# Substitutions in an antibody Fv against an ArsR-type helix-turn-helix protein

The target was an HTH ArsR-type domain-containing protein from Streptomycetaceae: MIEEQPSEPVCSPDSCRPVMTPEKALDLAGMFKALADPVRLRIASIVACCPAGEICMGDIAAEFNVSGPTVSHHLRKLREAGLLVSERRATEVYYRLTPERLGAAFGELTLLGIAKGDGRS

The starting binder was an antibody Fv: VH: QVQLQQSGPRLVRPSQTLSLTCAISGDSVTSLAAAWSWIRQSPSRGLEWLGRTLYVFRWFNDYAVSVKSRITVNPDTSRNQFTLQLNSVTPEDTALYYCARVHVLMSAGGSPYFDYWGQGTLVTVSS VL: QSALTQPASVSGSPGQSITISCTGTSSDVRDENSVNWYQQHPDKAPKVLLYEASKRASGVSSRFSGSKSGNTASLTISGLQAEDQADYHCSSTGKFNTLVFGGGTKLTVL

Folding the sequences together gives this model.
């Protein structure tokens, strides 16, 4: 459907969706920035696919044939974005996803009509 | 308006399984912006989070360490509800049980909070 | 036992301001994790008052305010009223996405 007022667009109260707040935008952008890296995407995939729901840093490092400091750097970036949580158990550090953060992000995109999530009216 | 309606027995014998159901209206158990929790309250321990289930294209469950070996929280998408099963109960499990919706915050430092609660079910474990 | 410590009770007279503290006692509740506050009247489920330490839930009076400094969050109730007499609970994130509650604080309005 074409609106005929292109030079002065005005949202009607009934047709406007709430604009994403600056706080939500900042937080969502931080999360996507943390995921915008091939190594970090693969790390997230490995953690998500682990049957135990958790995995230690040594096993993650084995998947990449890279140095421990490099894997530790990427894990820190994901954790600082709230996408992973960690726990030290003796000599090992274990990692889990924080799926609540991803769920909230996709929920926000669905409310904006950007991501196809539901047909709810 | 989101509403949570609890059901289940109020008396359970020691060593049996405590089973409670929470029916959801006004939202979906598969909502991407929510998780679904069980919480209990007793005079000696106060409020105690037990566990939660959450759908993000698959189900994720987390449980409190104190009950992890005995607890299961199961979603039921066809009935739009979720259940608590707590095995091998003892009198120490006597408490007021609540289901609650978890509002999942976007900020990295935010803690999820419980924005809608069921009416509560007092469960007594005794012979 | 609880990773969050609250005073067992506080009291105040109508019109006064009172403050309830919630302090993390372990590395599990780090200063970067925000605290949520709940009000619970007798025989009722808790109701969220504040989230992210200081943001008011819908319908919550501006008499309720919150702050955080280091590992301690504070709930302040100004202009104390009789209906504020209730139990108050803080909560935050624990290890591995678990959630924890403080021990609760009983507020008595004198």
């Amino acid at each position: 459907m074409i609106e005929e007022q292109p030079s002065e667009p005005v949202c009607s109260p009934d047709s406007c969706r709430p604009v994403m707040t600056p706080e939500k935008a900042l937080d969502l952008a931080g999360m996507f920035k943390a995921l915008a890296d091939p190594v970090r995407l693969r790390i997230a995939s490995i953690v998500a696919c682990c049957p135990a729901g958790e995995i230690c840093m040594g096993d993650i490092a084995a998947e990449f044939n890279v140095s421990g400091p490099t894997v530790s750097h990427h894990l820190r970036k994901l954790r600082e974005a709230g996408l992973l949580v960690s726990e030290r158990r003796a000599t090992e550090v274990y990692y889990r996803l924080t799926p609540e953060r991803l769920g909230a992000a996709f929920g926000e995109l669905t409310l904006l009509g950007i991501a196809k999530g539901d047909g709810r009216s | 308006q989101v509403q949570l309606q609890q059901s289940g027995p109020r008396l359970v014998r020691p060593s049996q399984t405590l089973s409670l159901t929470c029916a959801i209206s006004g939202d979906s158990v598969t909502s991407l912006a929510a998780a679904w929790s069980w919480i209990r309250q007793s005079p000696s321990r106060g409020l105690e989070w037990l566990g939660r289930t959450l759908y993000v294209f698959r189900w994720f469950n987390d449980y409190a360490v104190s009950v992890k070996s005995r607890i299961t929280v199961n979603p039921d998408t066809s009935r739009n509800q979720f259940t608590l099963q707590l095995n091998s109960v003892t009198p120490e499990d006597t408490a007021l049980y609540y289901c609650a919706r978890v509002h999942v915050l976007m900020s990295a430092g935010g803690s999820p909070y419980f924005d809608y609660w069921g009416q509560g079910t007092l469960v007594t474990v005794s012979s | 036992q609880s990773a969050l410590t609250q005073p067992a009770s506080v009291s105040g007279s109508p019109g006064q301001s009172i403050t309830i503290s919630c302090t993390g006692t372990s590395s599990d509740v780090r200063d970067e994790n925000s605290v949520n506050w709940y009000q619970q009247h007798p025989d009722k489920a808790p109701k969220v008052l504040l989230y992210e330490a200081s943001k008011r839930a819908s319908g919550v009076s501006s008499r309720f305010s919150g702050s955080k400094s280091g590992n301690t969050a504070s709930l302040t109730i100004s202009g104390l009223q009789a209906e504020d007499q209730a139990d108050y609970h803080c909560s935050s994130t624990g290890k591995f996405n678990t959630l924890v509650f403080g021990g609760g604080t009983k507020l008595t309005v004198l």

The site centered on the target helix carrying Pro99, Glu100 and Phe106. Around it lay a second helix bearing Asp27 and Leu28, and strands including Val85 and Arg96. The heavy chain mainly covered the helices, while light CDR-L3 lay across the strands.

Nothing here was measured: every structure and outcome is a computed prediction. Numbering is sequential along each chain, and binder residues are labeled heavy or light.

## Round 1: heavy R52P

Heavy Arg52, in CDR-H2, rested against target Glu100 and formed a salt bridge with it. Judged against the starting design, the R52P variant's predicted hold on the target was far looser.

No reliable pose emerged. Proline removes the charge and restricts the backbone, and both probably hurt. The start remained the current lead.

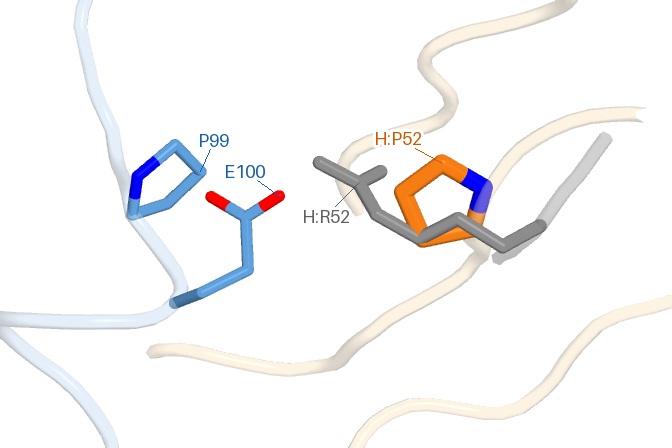
Heavy R52P near target Pro99 and Glu100, with the old side chain gray, the new one orange and target residues blue. These views use one predicted model apiece and draw its polar contacts as dashes; the description keeps to bonds found in a majority of the models.

## Round 2: heavy T30S

Heavy Thr30, in CDR-H1, had no lasting contact with the target. The T30S variant's affinity was estimated to be close to that of the current lead.

Serine also stayed clear, so the missing methyl group presumably mattered little, although heavy Met106 lost touch with target Ala105. Threonine was retained.

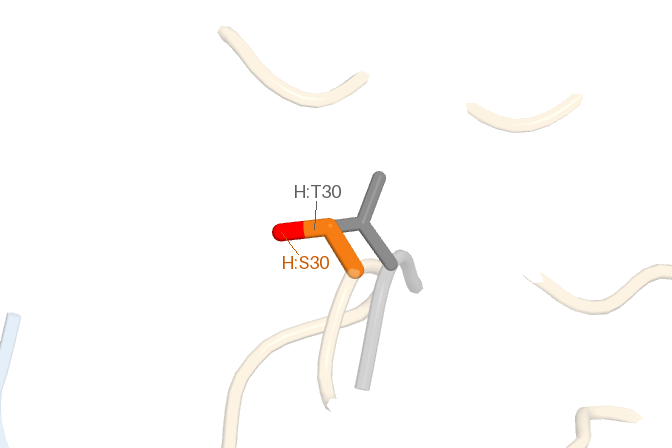
Heavy T30S, with no target residue near enough to draw.

## Round 3: heavy R58W

Heavy Arg58, in CDR-H2, hydrogen-bonded to the backbone of target Ala48. R58W was expected to leave affinity essentially intact.

Tryptophan leaned on target Cys49 instead. Elsewhere, heavy Phe60 gained packing and heavy Lys68 paired with target Glu54, while heavy Leu32 and Ser107 lost hydrogen bonds. These shifts may have canceled out, and the substitution was not kept.

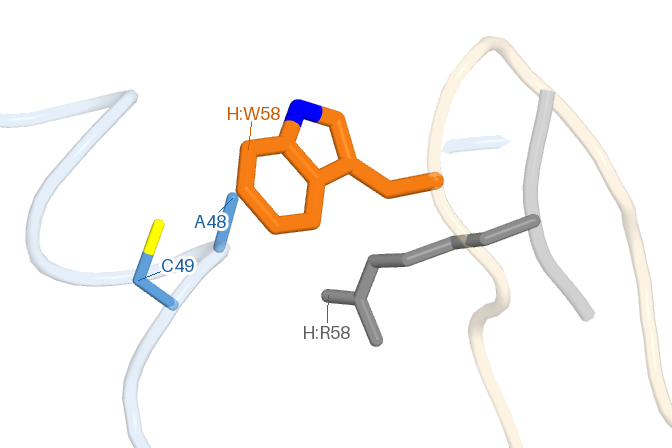
Heavy R58W beside target Ala48 and Cys49.

## Round 4: heavy P112K

Heavy Pro112, in CDR-H3, made no consistent contact with the target. As I read the prediction, P112K was a gain for binding.

Lysine formed a salt bridge with target Glu100. That acid had started out close to the binder's own heavy Asp62, so extra positive charge plausibly suited the spot. Although heavy Val104 and Ser107 gave up contacts, this variant became the current lead.

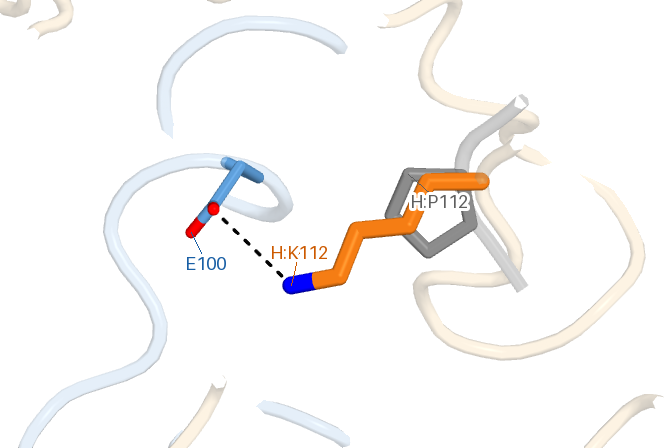
Heavy P112K with target Glu100.

## Round 5: heavy F60W + M106L

Heavy Phe60, in CDR-H2, touched target Pro99, while heavy Met106, in CDR-H3, lay against target Lys24, Leu28, Ala104 and Ala105. The double variant was compared with the current lead, and its predicted binding was judged better.

Tryptophan reached target Leu97 as well as Pro99, and leucine kept methionine's partners while adding target Asp27. Light Asn97 lost a hydrogen bond to the target backbone. Fuller packing may explain the gain, but neither substitution can be credited alone. Both were carried forward.

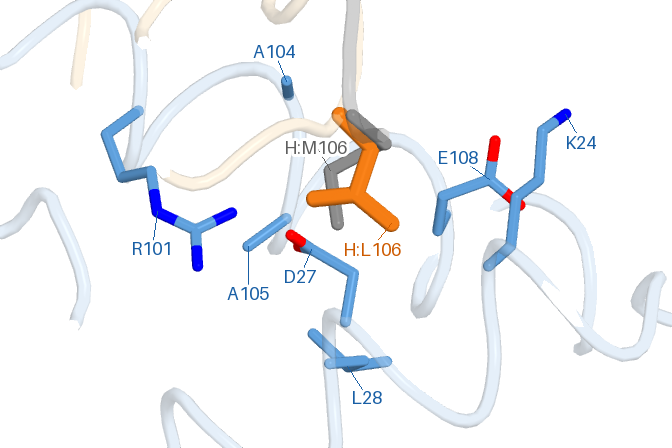
Heavy M106L among target Lys24, Asp27, Leu28, Ala104 and Ala105.

## Round 6: light F96D

Light Phe96, in CDR-L3, covered Val85, Ser86, Glu87, Tyr94 and Arg96 on the target's strands. Next to the current lead, the F96D variant's modeled grip was looser.

Aspartate made a backbone hydrogen bond with target Arg96 but lost the packing. A short acid probably covers this surface poorly, especially near target Glu87. New CDR-H3 contacts did not compensate, and the variant was dropped.

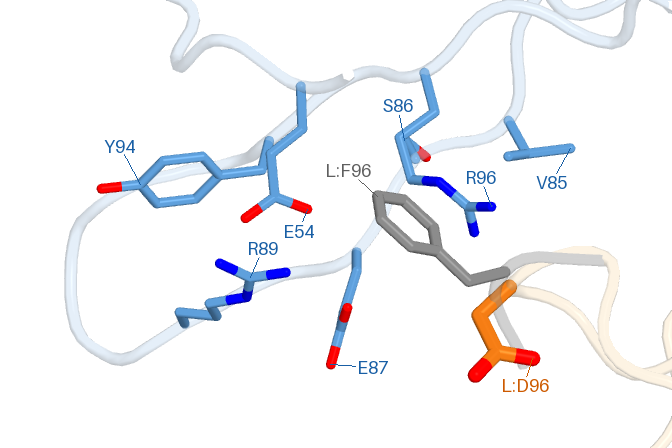
Light F96D facing target Val85, Ser86, Glu87, Tyr94 and Arg96.

## Round 7: heavy L32S

Heavy Leu32, in CDR-H1, sat against target Gly103, Phe106 and Gly107. The L32S variant's affinity was estimated to be lower than the current lead's.

That packing gave way to a backbone-to-backbone hydrogen bond with target Ala104. Glycines leave a shallow hollow on a helix, which leucine likely filled better than a small polar residue could. Leucine stayed.

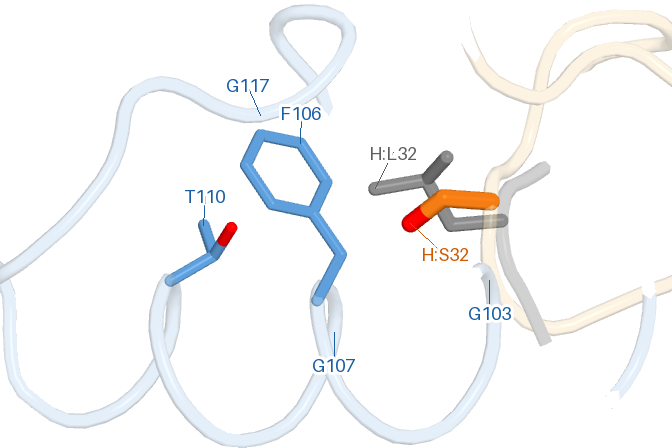
Heavy L32S near target Gly103, Phe106 and Gly107.

## Round 8: heavy L106F

Heavy Leu106 bridged the target helices, touching Lys24, Asp27, Leu28, Ala104 and Ala105. L106F was expected to lower affinity.

Phenylalanine kept all those partners and added target Glu108, so the contacts do not explain the loss. A rigid ring may simply fit less comfortably here. It was not adopted.

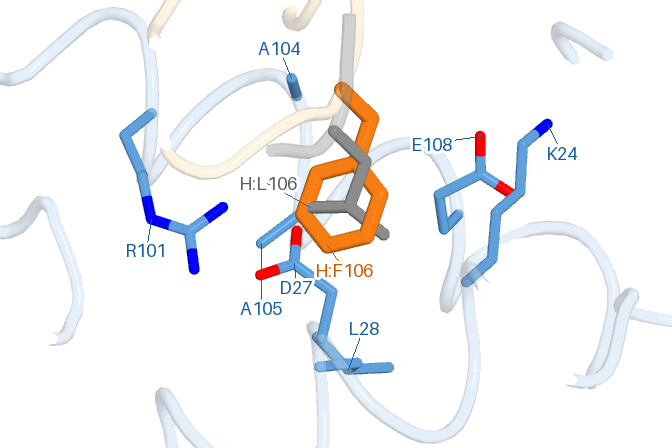
Heavy L106F among target Lys24, Asp27, Leu28, Ala104, Ala105 and Glu108.

## Round 9: heavy L32D

This substitution again replaced heavy Leu32, which nestled against target Gly103, Phe106 and Gly107. By my reading, L32D was a predicted loss for binding.

Aspartate only grazed target Gly103, Ala104, Gly107 and Thr110. Like serine, it seemed unable to replace hydrophobic packing, and shielding its charge from water would be costly. The current lead stood.

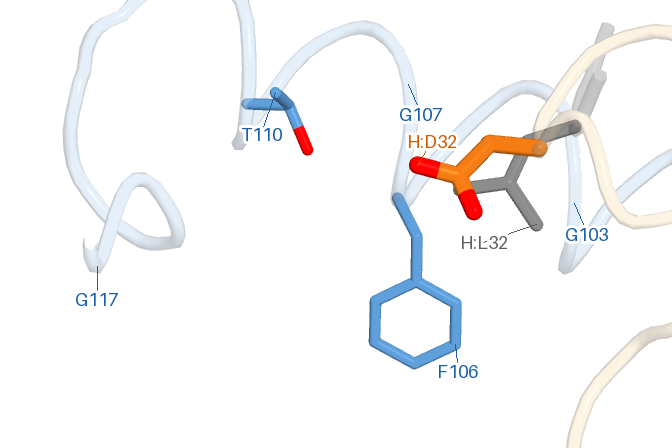
Heavy L32D near target Gly103, Phe106, Gly107 and Thr110.

## Round 10: heavy R52S

Heavy Arg52 still held its salt bridge to target Glu100. When the R52S variant was set against the current lead, its computed binding came out worse.

Serine made no stable target contact. This suggests that the charge at heavy position 52 mattered even with heavy Lys112 present. The variant was set aside.

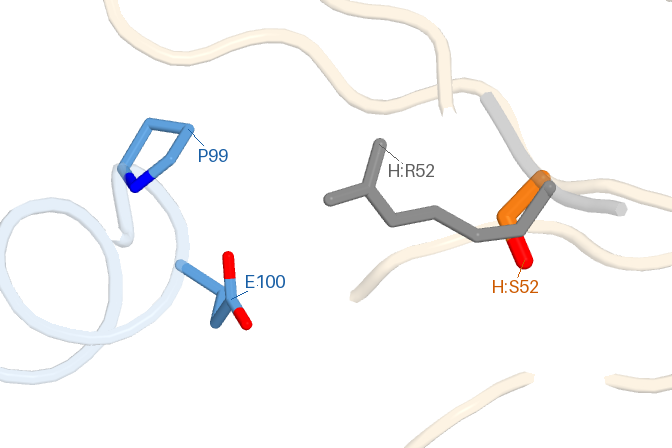
Heavy R52S beside target Pro99 and Glu100.

## Round 11: light F96M

Light Phe96 lay over target Val85, Ser86, Glu87, Tyr94 and Arg96. Judged against the current lead, the F96M variant's predicted hold was firmer.

Methionine preserved those contacts and reached target Tyr95, while light Asn97 gained a hydrogen bond to target Glu100. A flexible hydrophobic chain may have covered the strands while letting its neighbor settle differently. F96M joined the current lead.

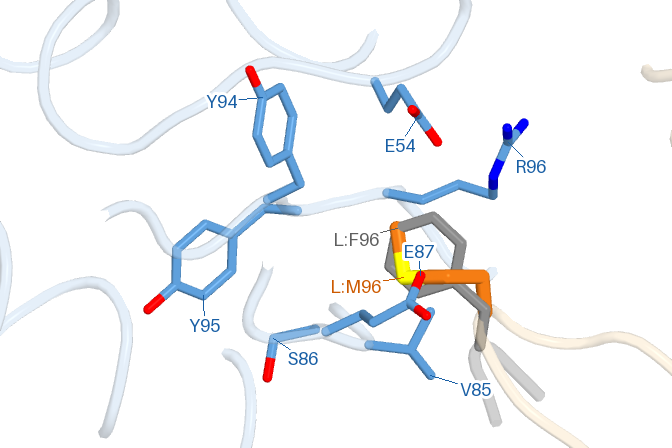
Light F96M against target Val85, Ser86, Glu87, Tyr94, Tyr95 and Arg96.

## Round 12: heavy R52K

Heavy Arg52 both pressed against target Glu100 and paired with its charge. The R52K variant's affinity was estimated to be higher than that of the current lead.

Lysine kept the salt bridge without the packing, and heavy Asn61 gained a backbone hydrogen bond with target Arg96. The slimmer cation perhaps fit more easily among the side chains surrounding the acid. R52K was carried forward.

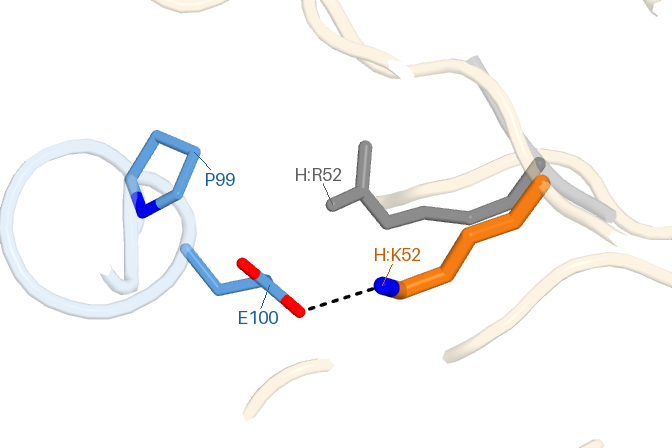
Heavy R52K beside target Pro99 and Glu100.

## Round 13: light N97S

Light Asn97, in CDR-L3, touched target Thr98 and hydrogen-bonded to target Glu100. N97S was expected to lower affinity sharply.

Serine merely brushed target Val85 and Thr98, and was apparently too short to keep the hydrogen bond. Heavy Trp60 also lost contact with target Ala48. Asparagine was retained.

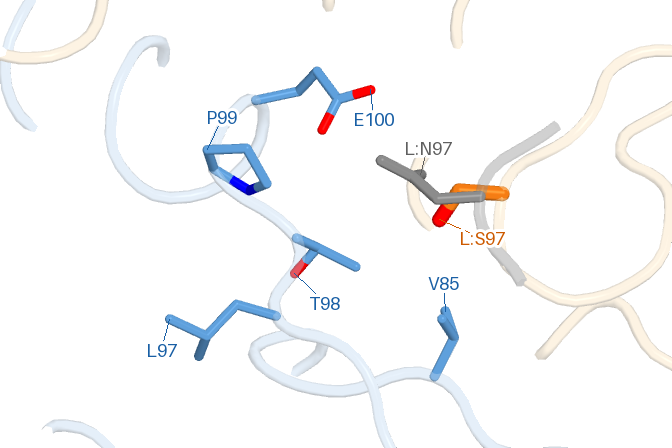
Light N97S near target Val85, Thr98 and Glu100.

## Round 14: heavy W60F + K112V

Heavy Trp60 rested on target Ala48, Leu97 and Pro99, and heavy Lys112 formed a salt bridge with target Glu100. As I see the modeling, the pair was a loss for binding.

Phenylalanine reached only target Pro99, and valine found no steady partner. Light Asn97 also traded its bond to target Glu100 for one to the backbone of target Leu97. Lost packing and lost charge could both have contributed, but their effects cannot be separated. Neither substitution was kept.

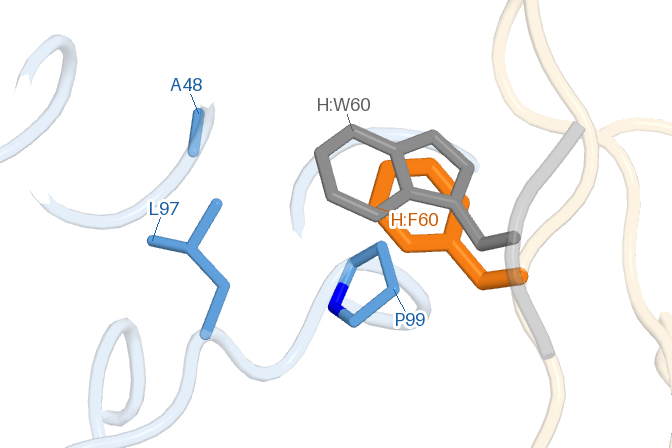
Heavy W60F with target Ala48, Leu97 and Pro99.

## Round 15: light M96F

Light Met96 spanned target Glu54, Val85 through Glu87, and Tyr94 through Arg96. The M96F variant was weighed against the current lead, and its predicted binding was judged worse.

Phenylalanine touched the same residues, but light Asn97 switched its hydrogen bond from target Glu100 to the backbone of target Leu97. Together with round 11, this suggests that methionine helped partly through its neighbor. Methionine stayed.

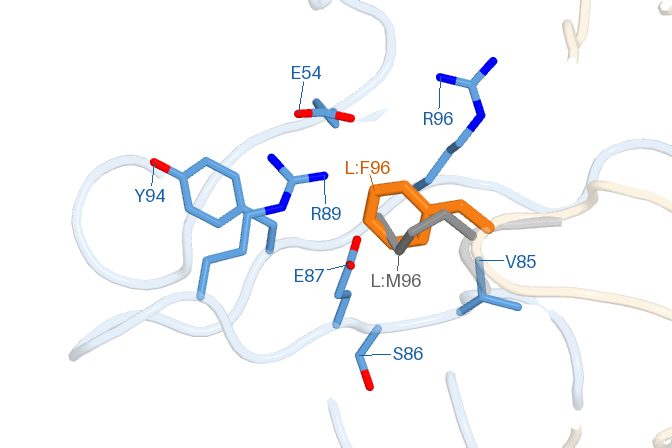
Light M96F against target Glu54, Val85, Ser86, Glu87, Tyr94 and Arg96.

## The final design

The best design came from round 12 and carried heavy R52K + F60W + M106L + P112K with light F96M. Its predicted binding was far better than the start's.

Its sequence was: VH: QVQLQQSGPRLVRPSQTLSLTCAISGDSVTSLAAAWSWIRQSPSRGLEWLGKTLYVFRWWNDYAVSVKSRITVNPDTSRNQFTLQLNSVTPEDTALYYCARVHVLLSAGGSKYFDYWGQGTLVTVSS VL: QSALTQPASVSGSPGQSITISCTGTSSDVRDENSVNWYQQHPDKAPKVLLYEASKRASGVSSRFSGSKSGNTASLTISGLQAEDQADYHCSSTGKMNTLVFGGGTKLTVL

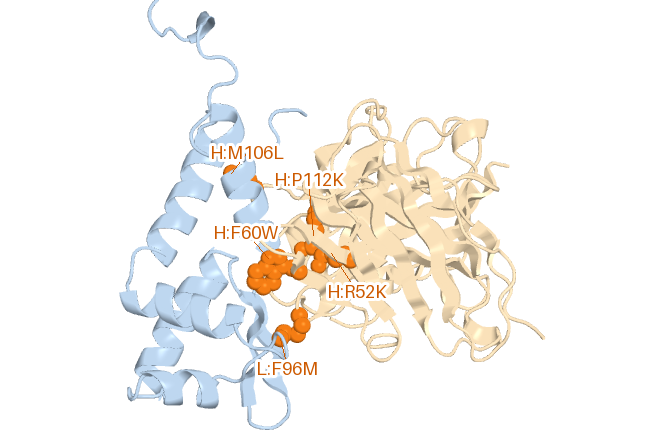
The final complex, with the target pale blue, the binder pale orange and side chains that differ from the start as orange spheres.

## What this target wants from a binder

The predictions favored surrounding target Glu100 with complementary partners: lysines at heavy 52 and 112, and a hydrogen-bonding asparagine at light 97.

Around that polar center, they favored hydrophobic side chains of suitable shape. Leucine at heavy 32 covered the helix glycines, and methionine at light 96 covered the strands. Tryptophan at heavy 60 and leucine at heavy 106 were favored as a pair.

They weighed most strongly against proline at heavy 52 and serine at light 97. They also disfavored serine at heavy 32 or 52, and aspartate at heavy 32 or light 96. Bulk alone was no guide, since phenylalanine at heavy 106 or light 96 could keep the packing partners and still lower predicted affinity.